# A nanobody at the helix and strands of a ParE-like toxin domain

The target is a ParE-like toxin domain-containing protein from Enterobacterales: MKPVILMPGLQVPRSAPPSCQKKAKEQVRRFRRGERNYKHLHVKGKHAPGRAWMKIDIGTSWRLLSRNSGDDWELLTHERYNNELWK

The starting binder is a nanobody, numbered sequentially along its chain: QVQLQESGGGSVQAGGSLTLSCAASGYTELIELMGWFRQAPGKENEGVAAIDWRGGTTTYADSVKGRFTISRDNAKDTVYLRMNSLKPEDTAIYYCASVVDDDRTGRVRFYWGQGTQVTVSS

Co-folded model of the target and the binder:
Amino acid sequence: MKPVILMPGLQVPRSAPPSCQKKAKEQVRRFRRGERNYKHLHVKGKHAPGRAWMKIDIGTSWRLLSRNSGDDWELLTHERYNNELWK
Amino acid sequence: QVQLQESGGGSVQAGGSLTLSCAASGYTELIELMGWFRQAPGKENEGVAAIDWRGGTTTYADSVKGRFTISRDNAKDTVYLRMNSLKPEDTAIYYCASVVDDDRTGRVRFYWGQGTQVTVSS
Repeated sequence: MKPVILMPGLQVPRSAPPSCQKKAKEQVRRFRRGERNYKHLHVKGKHAPGRAWMKIDIGTSWRLLSRNSGDDWELLTHERYNNELWK
Repeated sequence: QVQLQESGGGSVQAGGSLTLSCAASGYTELIELMGWFRQAPGKENEGVAAIDWRGGTTTYADSVKGRFTISRDNAKDTVYLRMNSLKPEDTAIYYCASVVDDDRTGRVRFYWGQGTQVTVSS
């Protein structure tokens, strides 16, 4: 199933509720305005120095993930986000 | 801040079973996700299984689905990995890992145990 480009640099799954999509857009806009609404995370101990993922929580069930320092974001269910951390 | 202690490793013959335990101590209220990685000789670390600390949902590597089961006891801050139908390729050092979401630093961090050896012989 193909994700939707909700705005430049933001992909969401077609199954995401409209309210969740709206929150995701607002969080990405806040990030781009320079707000510190994100956390840094290091994925597995084998990551090259200087590569850091970022996440933004959207309630308990959704997460925004960026693998490239906030240039691109993907909206994930919490379960898929956990799966990404454990790959 | 979070310390992890694995136990339950050992040697078994192919087809056998083992259960690993990992007890967390320290600032365990900040744990979001716990589980297991493994590293076989000459291989990269591989994620094996994880369990979400609040919701209890689980994630498994394809290579262990249907054979391994992760579970938790939040009262004891402990996760378990029940490993059934073990194969020689499951031989590895198994590392417990926890993911801590730390608002004070704005970082999501992995904490690691020292590892426990699992050896599966033909």

The site has two parts. A helix near the target's C-terminus presents His78, Asn82, Leu85 and Trp86, with the tryptophan surrounded by the binder's CDR loops and framework. Nearby, the target's strands display Lys39, His40 and Lys55 to CDR3, which pairs with their edge through backbone hydrogen bonds.

All structures and binding outcomes here are computational estimates, and none has been measured. Each trial is compared with the current lead, initially the starting nanobody.

## CDR3 across the site

The first trial makes Val99Ile in the binder's CDR3, and predicted affinity falls. Both side chains rest against the target's Leu85 and Trp86, but the binder's Leu33 now loses Leu85. Despite new contacts elsewhere, the extra methyl group may crowd an already filled space.

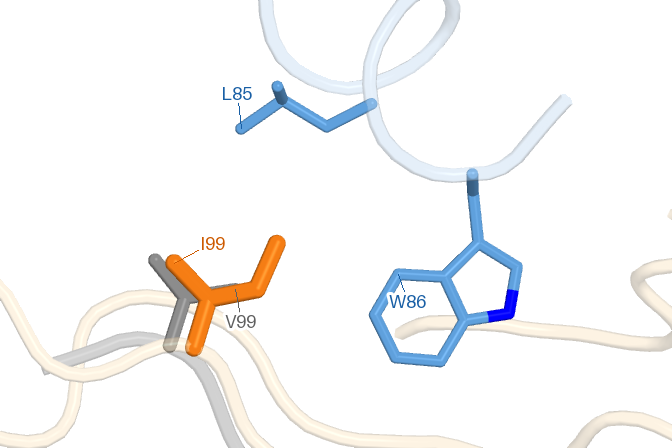
Val99Ile beside the target's Leu85 and Trp86, with the old side chain gray, the new one orange and target residues blue. Only one of the repeated predictions is pictured each time, with dashes for its possible hydrogen bonds; the text goes by what most predictions agree on, which may be fewer bonds.

Gly106Asn, further along CDR3, leaves predicted affinity about the same. The position hydrogen-bonds to the target's His40 backbone to backbone, which asparagine does as readily as glycine. The added amide finds no partner, and the lead stands.

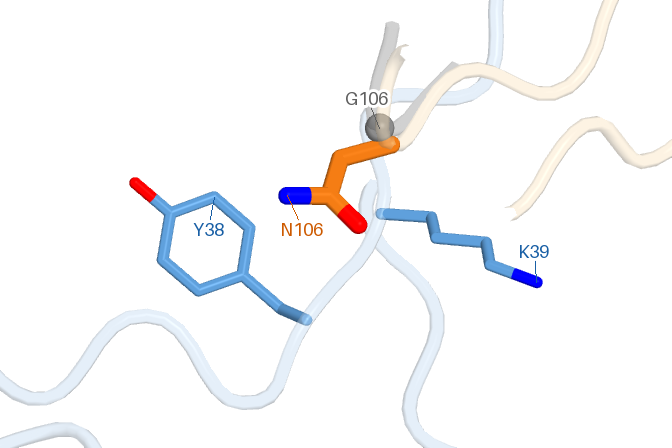
Gly106Asn near the target's Tyr38 and Lys39.

With Asp101Trp, also in CDR3, the nanobody is a far poorer predicted binder. Aspartate forms salt bridges with the target's Lys39 and Lys55, although the like-charged Asp57 lies close. The variant cannot be placed reliably on the target, plausibly because a bulky, neutral indole cannot replace that charge pairing.

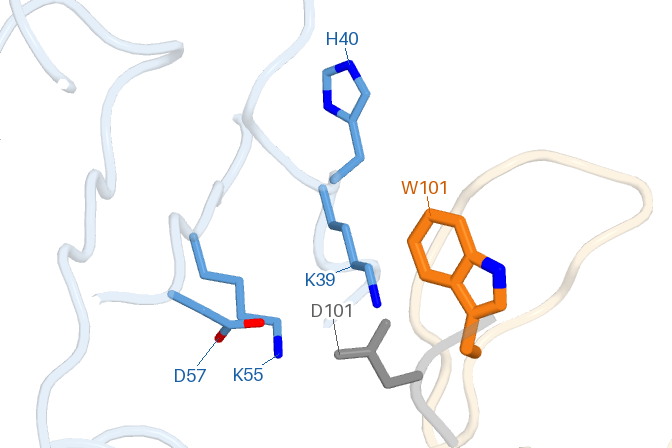
Asp101Trp with the target's Lys39, His40, Lys55 and Asp57.

## CDR2, the helix and their neighbours

The next trial combines Gly55Asp/Asp102Asn/Arg107Thr, one mutation in CDR2 and two in CDR3, and predicted affinity rises. Where glycine made no lasting contact, Asp55 lies against the target's His78 and takes over a hydrogen bond to it from the binder's Asp52. Asn102, previously unengaged, only grazes the target's Lys39. Thr107 trades arginine's hydrogen bond to His42 for packing, and the binder's Arg109 also meets that histidine. Removing a positive charge may suit this basic surface, but no mutation can be credited separately. All three enter the current lead.

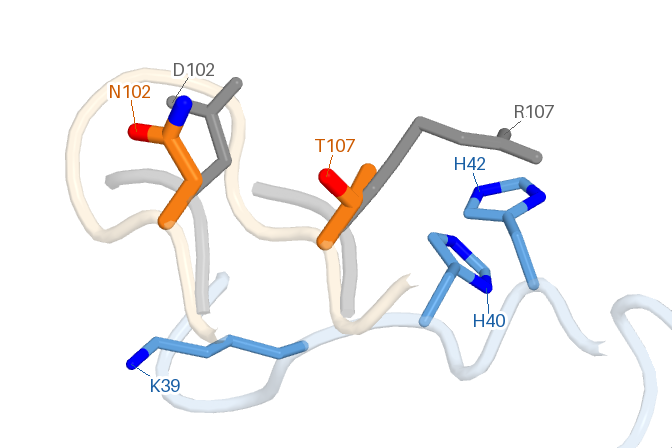
Arg107Thr and Asp102Asn near the target's Lys39, His40 and His42.

Predicted affinity falls sharply with Asp52His/Asp101Tyr, in CDR2 and CDR3. The mutations remove the carboxylate that hydrogen-bonds to the target's Asn82 and the one that pairs with its lysines, and no dependable binding mode emerges. This resembles the earlier aromatic substitution at 101, though His52 may contribute.

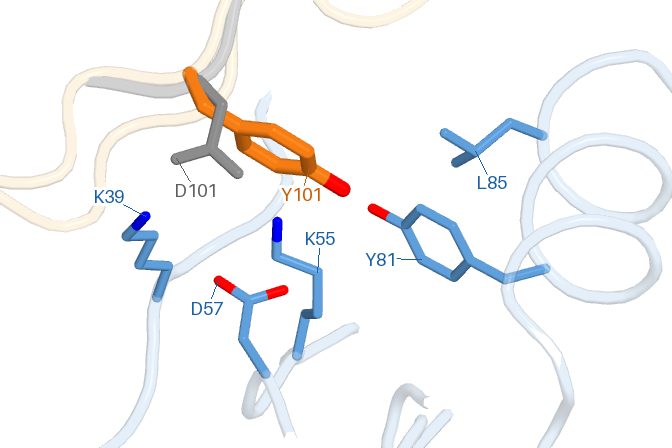
Asp101Tyr laid onto the earlier design's pose, near the target's Lys39, Lys55 and Asp57.

Ala50Trp/Asp52Leu/Arg54Lys, all in CDR2, gives a much poorer predicted binder. Trp50 keeps alanine's contact with the target's Trp86 and reaches Asn83, but Leu52 cannot hydrogen-bond to Asn82, and Lys54 loses arginine's faint touch on Thr60. The binder's Glu32 also loses its salt bridges to the target's Lys55 and Arg63. The large ring may displace the helix, although the lost polar contacts could matter as much.

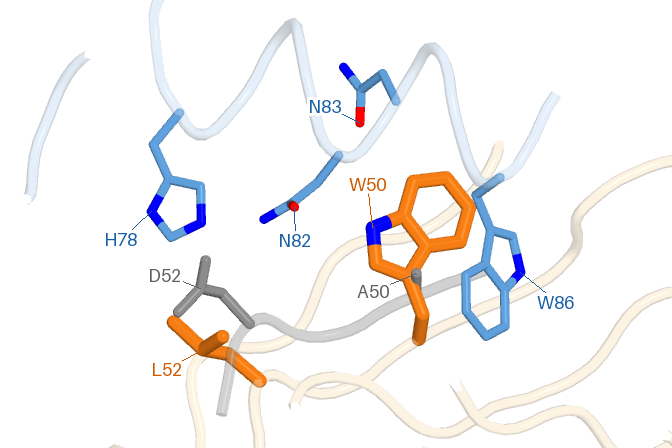
Ala50Trp and Asp52Leu facing the target's His78, Asn82, Asn83 and Trp86.

Gly35Trp, at the end of CDR1, lowers predicted affinity greatly. Glycine only brushes the target's Trp86, and the variant has no trustworthy placement. Glycine's likely role is to leave room for the target's indole, room that a second tryptophan would fill.

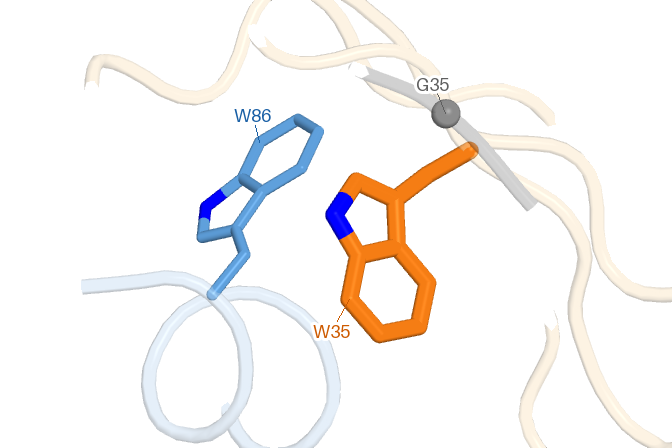
Gly35Trp beside the target's Trp86.

## CDR3 along His42 and Lys39

Two CDR3 mutations, Ala97Val/Thr107Tyr, leave predicted affinity essentially level. Val97 touches the target's Trp86 as alanine did, and Tyr107 extends from His42 to His40. Meanwhile the binder's Val99, Arg109 and Phe110 lose their contacts with Leu85, His42 and Trp86, respectively. Gains and losses may cancel, and neither mutation is kept.

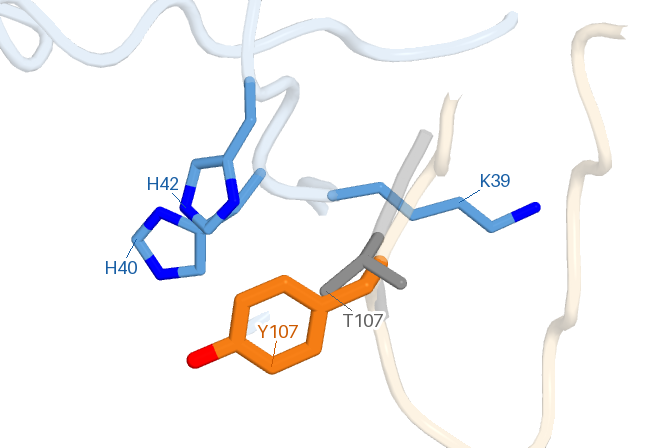
Thr107Tyr near the target's Lys39, His40 and His42.

Phe110Val, late in CDR3, makes a poorer predicted binder. Phenylalanine spans the target's Val43, Leu85 and Trp86 while its backbone hydrogen-bonds to His42. Valine gives up that bond and only skims His42 and Val43. It is hydrophobic too, but apparently too short to link the two parts of the site.

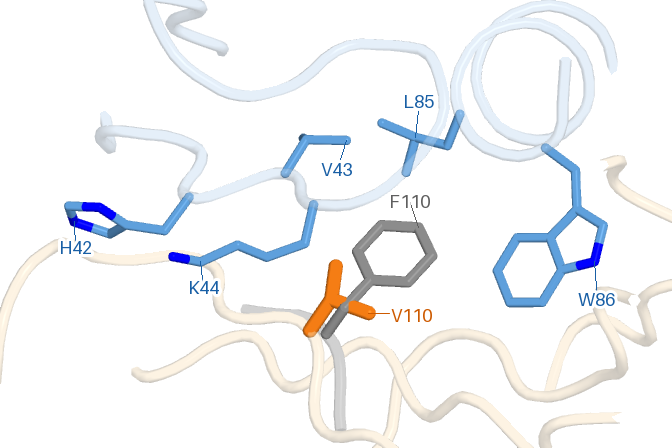
Phe110Val with the target's His42, Val43, Leu85 and Trp86.

Predicted affinity hardly moves with Thr107Leu. Threonine lies against the target's His42, whereas leucine makes only a glancing contact with His40, and the binder's Arg109 also leaves His42. Side-chain packing here seems to contribute little, and threonine stays.

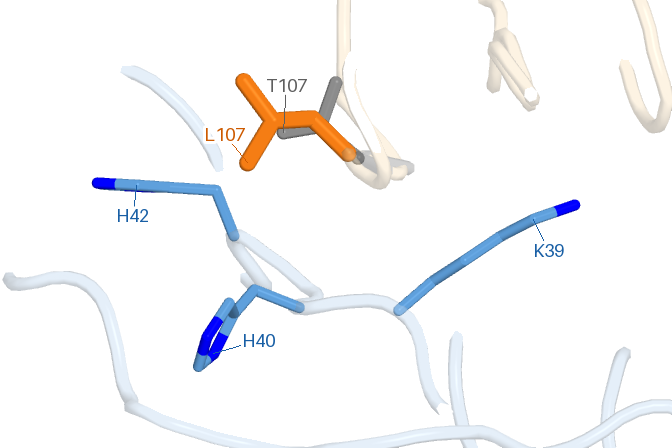
Thr107Leu near the target's Lys39, His40 and His42.

When Asp101Phe/Thr107Ile is tried, predicted affinity falls. Ile107 preserves the contact with the target's His42. Phe101 still leans on Lys39 but cannot form salt bridges, although the binder's Glu32 picks up Lys39 while releasing Arg63. Given the tolerance seen at 107, losing aspartate is the likelier cause.

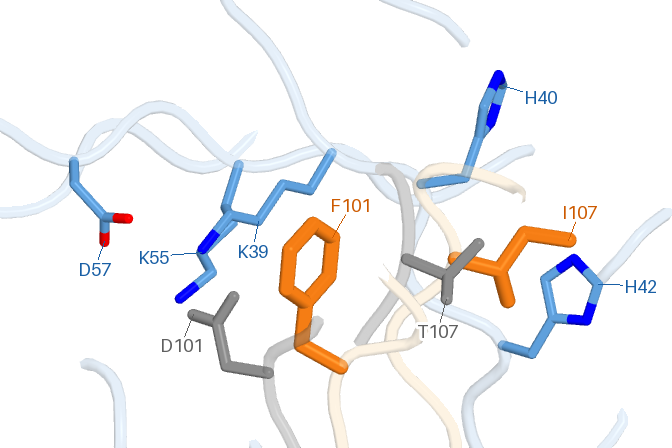
Asp101Phe and Thr107Ile with the target's Lys39, His42, Lys55 and Asp57.

## The nonpolar patch at Leu85

Leu33Asp in CDR1 produces a far poorer predicted binder. Leucine nestles against the target's Asn82, Leu85 and Trp86, whereas aspartate retains only Trp86. The backbone hydrogen bonds from the binder's Trp36 and Ala49 to that tryptophan also vanish. A carboxylate is costly to bury among nonpolar groups, and here it probably unsettles the whole pocket.

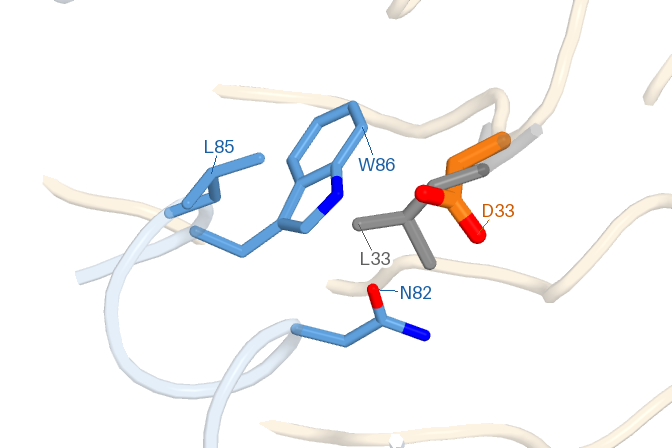
Leu33Asp beside the target's Asn82, Leu85 and Trp86.

The CDR3 combination Thr107Gln/Val108Leu/Phe110Tyr brings no appreciable change in predicted affinity. Gln107 adds a hydrogen bond to the target's His42 and a contact with His40. Leu108 preserves valine's backbone pairing and its contacts with Lys39 and Leu41. Tyr110 stays against Val43 and Trp86 and hydrogen-bonds to the Leu85 backbone, but loses the bond to His42. Elsewhere, the binder's Asp101 lets go of Lys55, and Glu32 of Arg63. These exchanges appear to balance, so the current lead is unchanged.

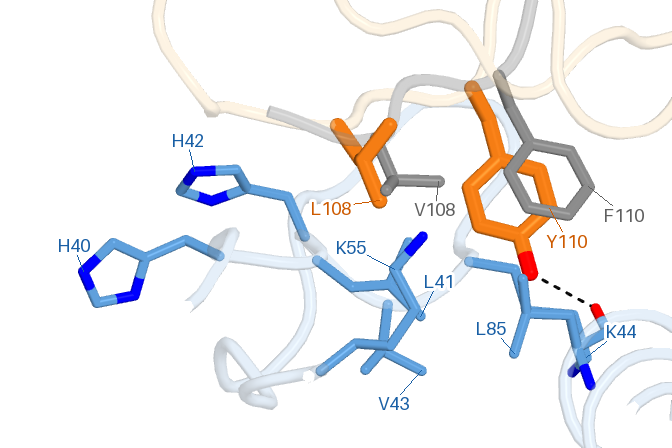
Val108Leu and Phe110Tyr with the target's His40, Leu41, His42, Val43 and Leu85.

## The edge from Arg36 to His42

With Gly106Arg in CDR3, predicted affinity rises. The backbone bond to the target's His40 persists, while the new side chain lies along Arg36 and Lys39 and hydrogen-bonds to the backbone of Arg36 and Tyr38. Guanidinium is a good donor to backbone carbonyls, and these bonds seem to outweigh both the nearby positive charge of Arg36 and another loss of the binder Glu32's bridge to Arg63. Arg106 joins the current lead.

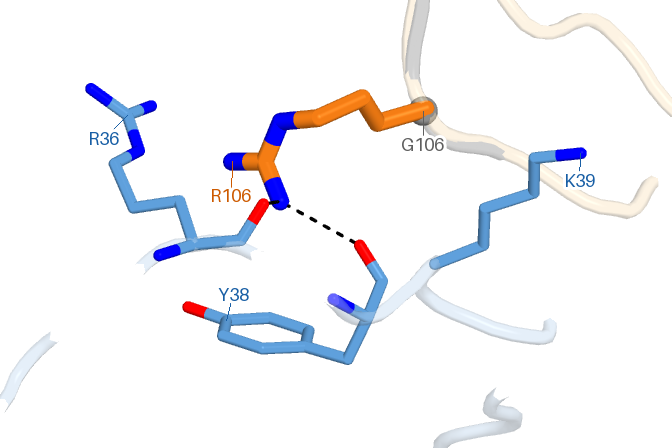
Gly106Arg near the target's Arg36, Tyr38 and Lys39.

Arg106Ile then gives a poorer predicted binder. Isoleucine keeps only the backbone pairing with the target's His40, as glycine and asparagine did. The advantage of arginine therefore seems to lie in its reach and hydrogen-bond donors together, and it is retained.

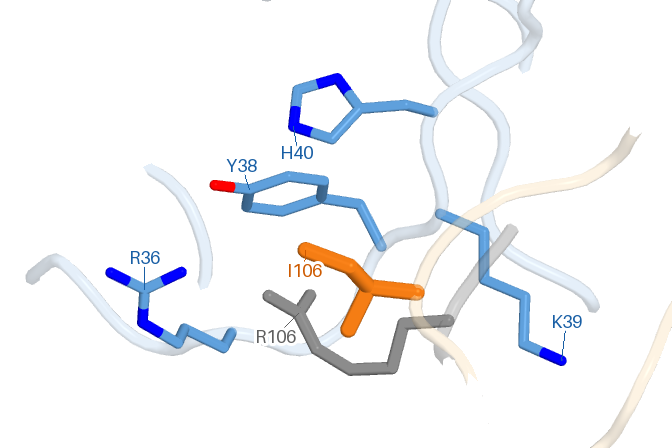
Arg106Ile near the target's Arg36, Tyr38, Lys39 and His40.

Glu32Ile/Thr107Asn, in CDR1 and CDR3, is about as good a predicted binder as the current lead. Ile32 forfeits the salt bridge to the target's Lys55, while Asn107 stays against His42 and adds a hydrogen bond. Either these effects offset each other or both are small, and neither mutation is adopted.

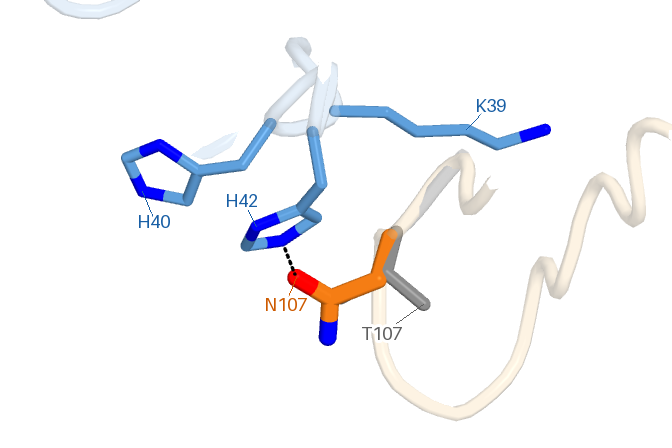
Thr107Asn near the target's Lys39, His40 and His42.

## The walls around Trp86

Leu33Ile/Val99Ala, in CDR1 and CDR3, makes a better predicted binder. Ile33 keeps the target's Asn82 and Trp86 but releases Leu85, and Ala99 leaves Leu85 and only grazes Trp86. Elsewhere, the binder's Thr59 meets Asn83 and Glu32 regains Arg63, while Arg106 and Val108 no longer lie against Lys39. The local contacts do not explain the gain. Less bulk may let the helix settle, consistent with the result for Ile99, but neither mutation is tested alone. Both pass into the current lead.

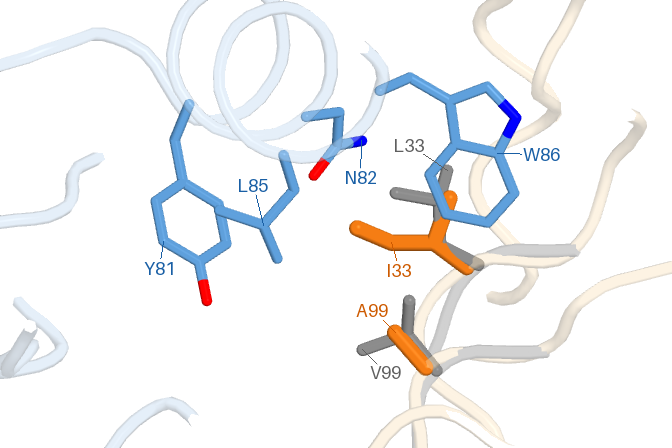
Leu33Ile and Val99Ala beside the target's Tyr81, Asn82, Leu85 and Trp86.

With Gly35His/Asp101Phe, in CDR1 and CDR3, predicted affinity falls steeply. Histidine adds a ring where glycine just reached the target's Trp86, and phenylalanine removes the charge facing Lys39 and Lys55. The complex no longer takes a reliable shape. Both positions have resisted rings before, so both mutations may contribute.

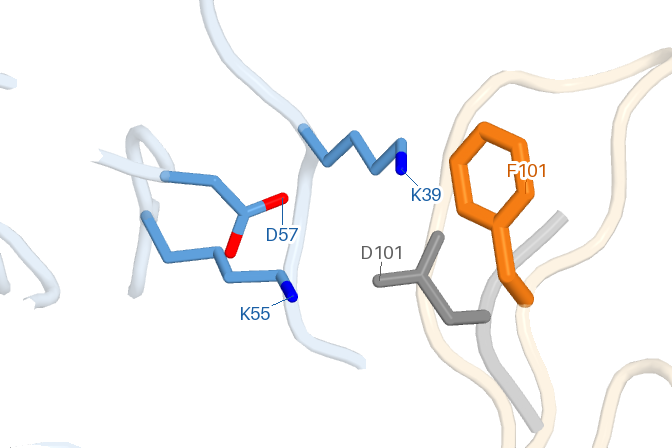
Asp101Phe laid onto the earlier design's pose, near the target's Lys39, Lys55 and Asp57.

## What the target asks of a binder

The best design carries Leu33Ile/Gly55Asp/Val99Ala/Asp102Asn/Gly106Arg/Arg107Thr. It is a far better predicted binder than the starting nanobody, and its interface is modelled with confidence.

Its sequence is: QVQLQESGGGSVQAGGSLTLSCAASGYTELIEIMGWFRQAPGKENEGVAAIDWRDGTTTYADSVKGRFTISRDNAKDTVYLRMNSLKPEDTAIYYCASAVDNDRTRTVRFYWGQGTQVTVSS

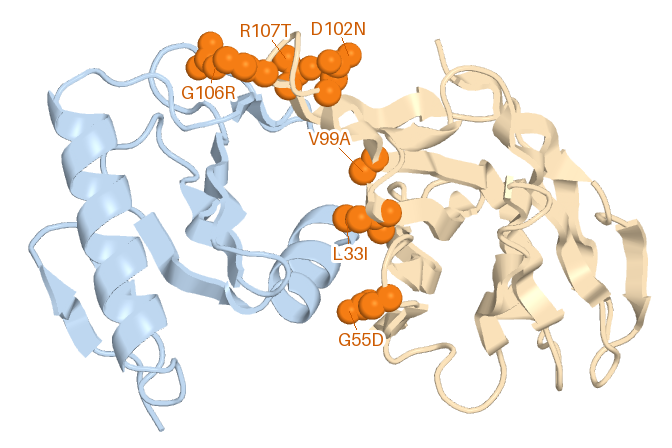
The final complex, with the target pale blue, the binder pale orange and side chains that differ from the start as orange spheres.

The predictions favor a roomy, nonpolar pocket for the target's Trp86, with backbone hydrogen bonds from the binder's Trp36 and Ala49. That means glycine at binder position 35, small side chains at 50 and 99, a branched hydrophobe at 33 and an aromatic ring at 110. Along the helix, the favored design offers Asp52 to the target's Asn82 and Asp55 to His78, though these positions changed only in combinations.

On the strands, the predictions favor backbone pairing from binder positions 106 and 108, Asp101 facing the target's Lys39 and Lys55 with support from Asp103, and Arg106 reaching the backbone of the target's Arg36 and Tyr38. Binder position 107 accepts varied side chains. The predictions argue against rings at 35 or 101, a negative charge at 33, added bulk at 99 and a short side chain at 110.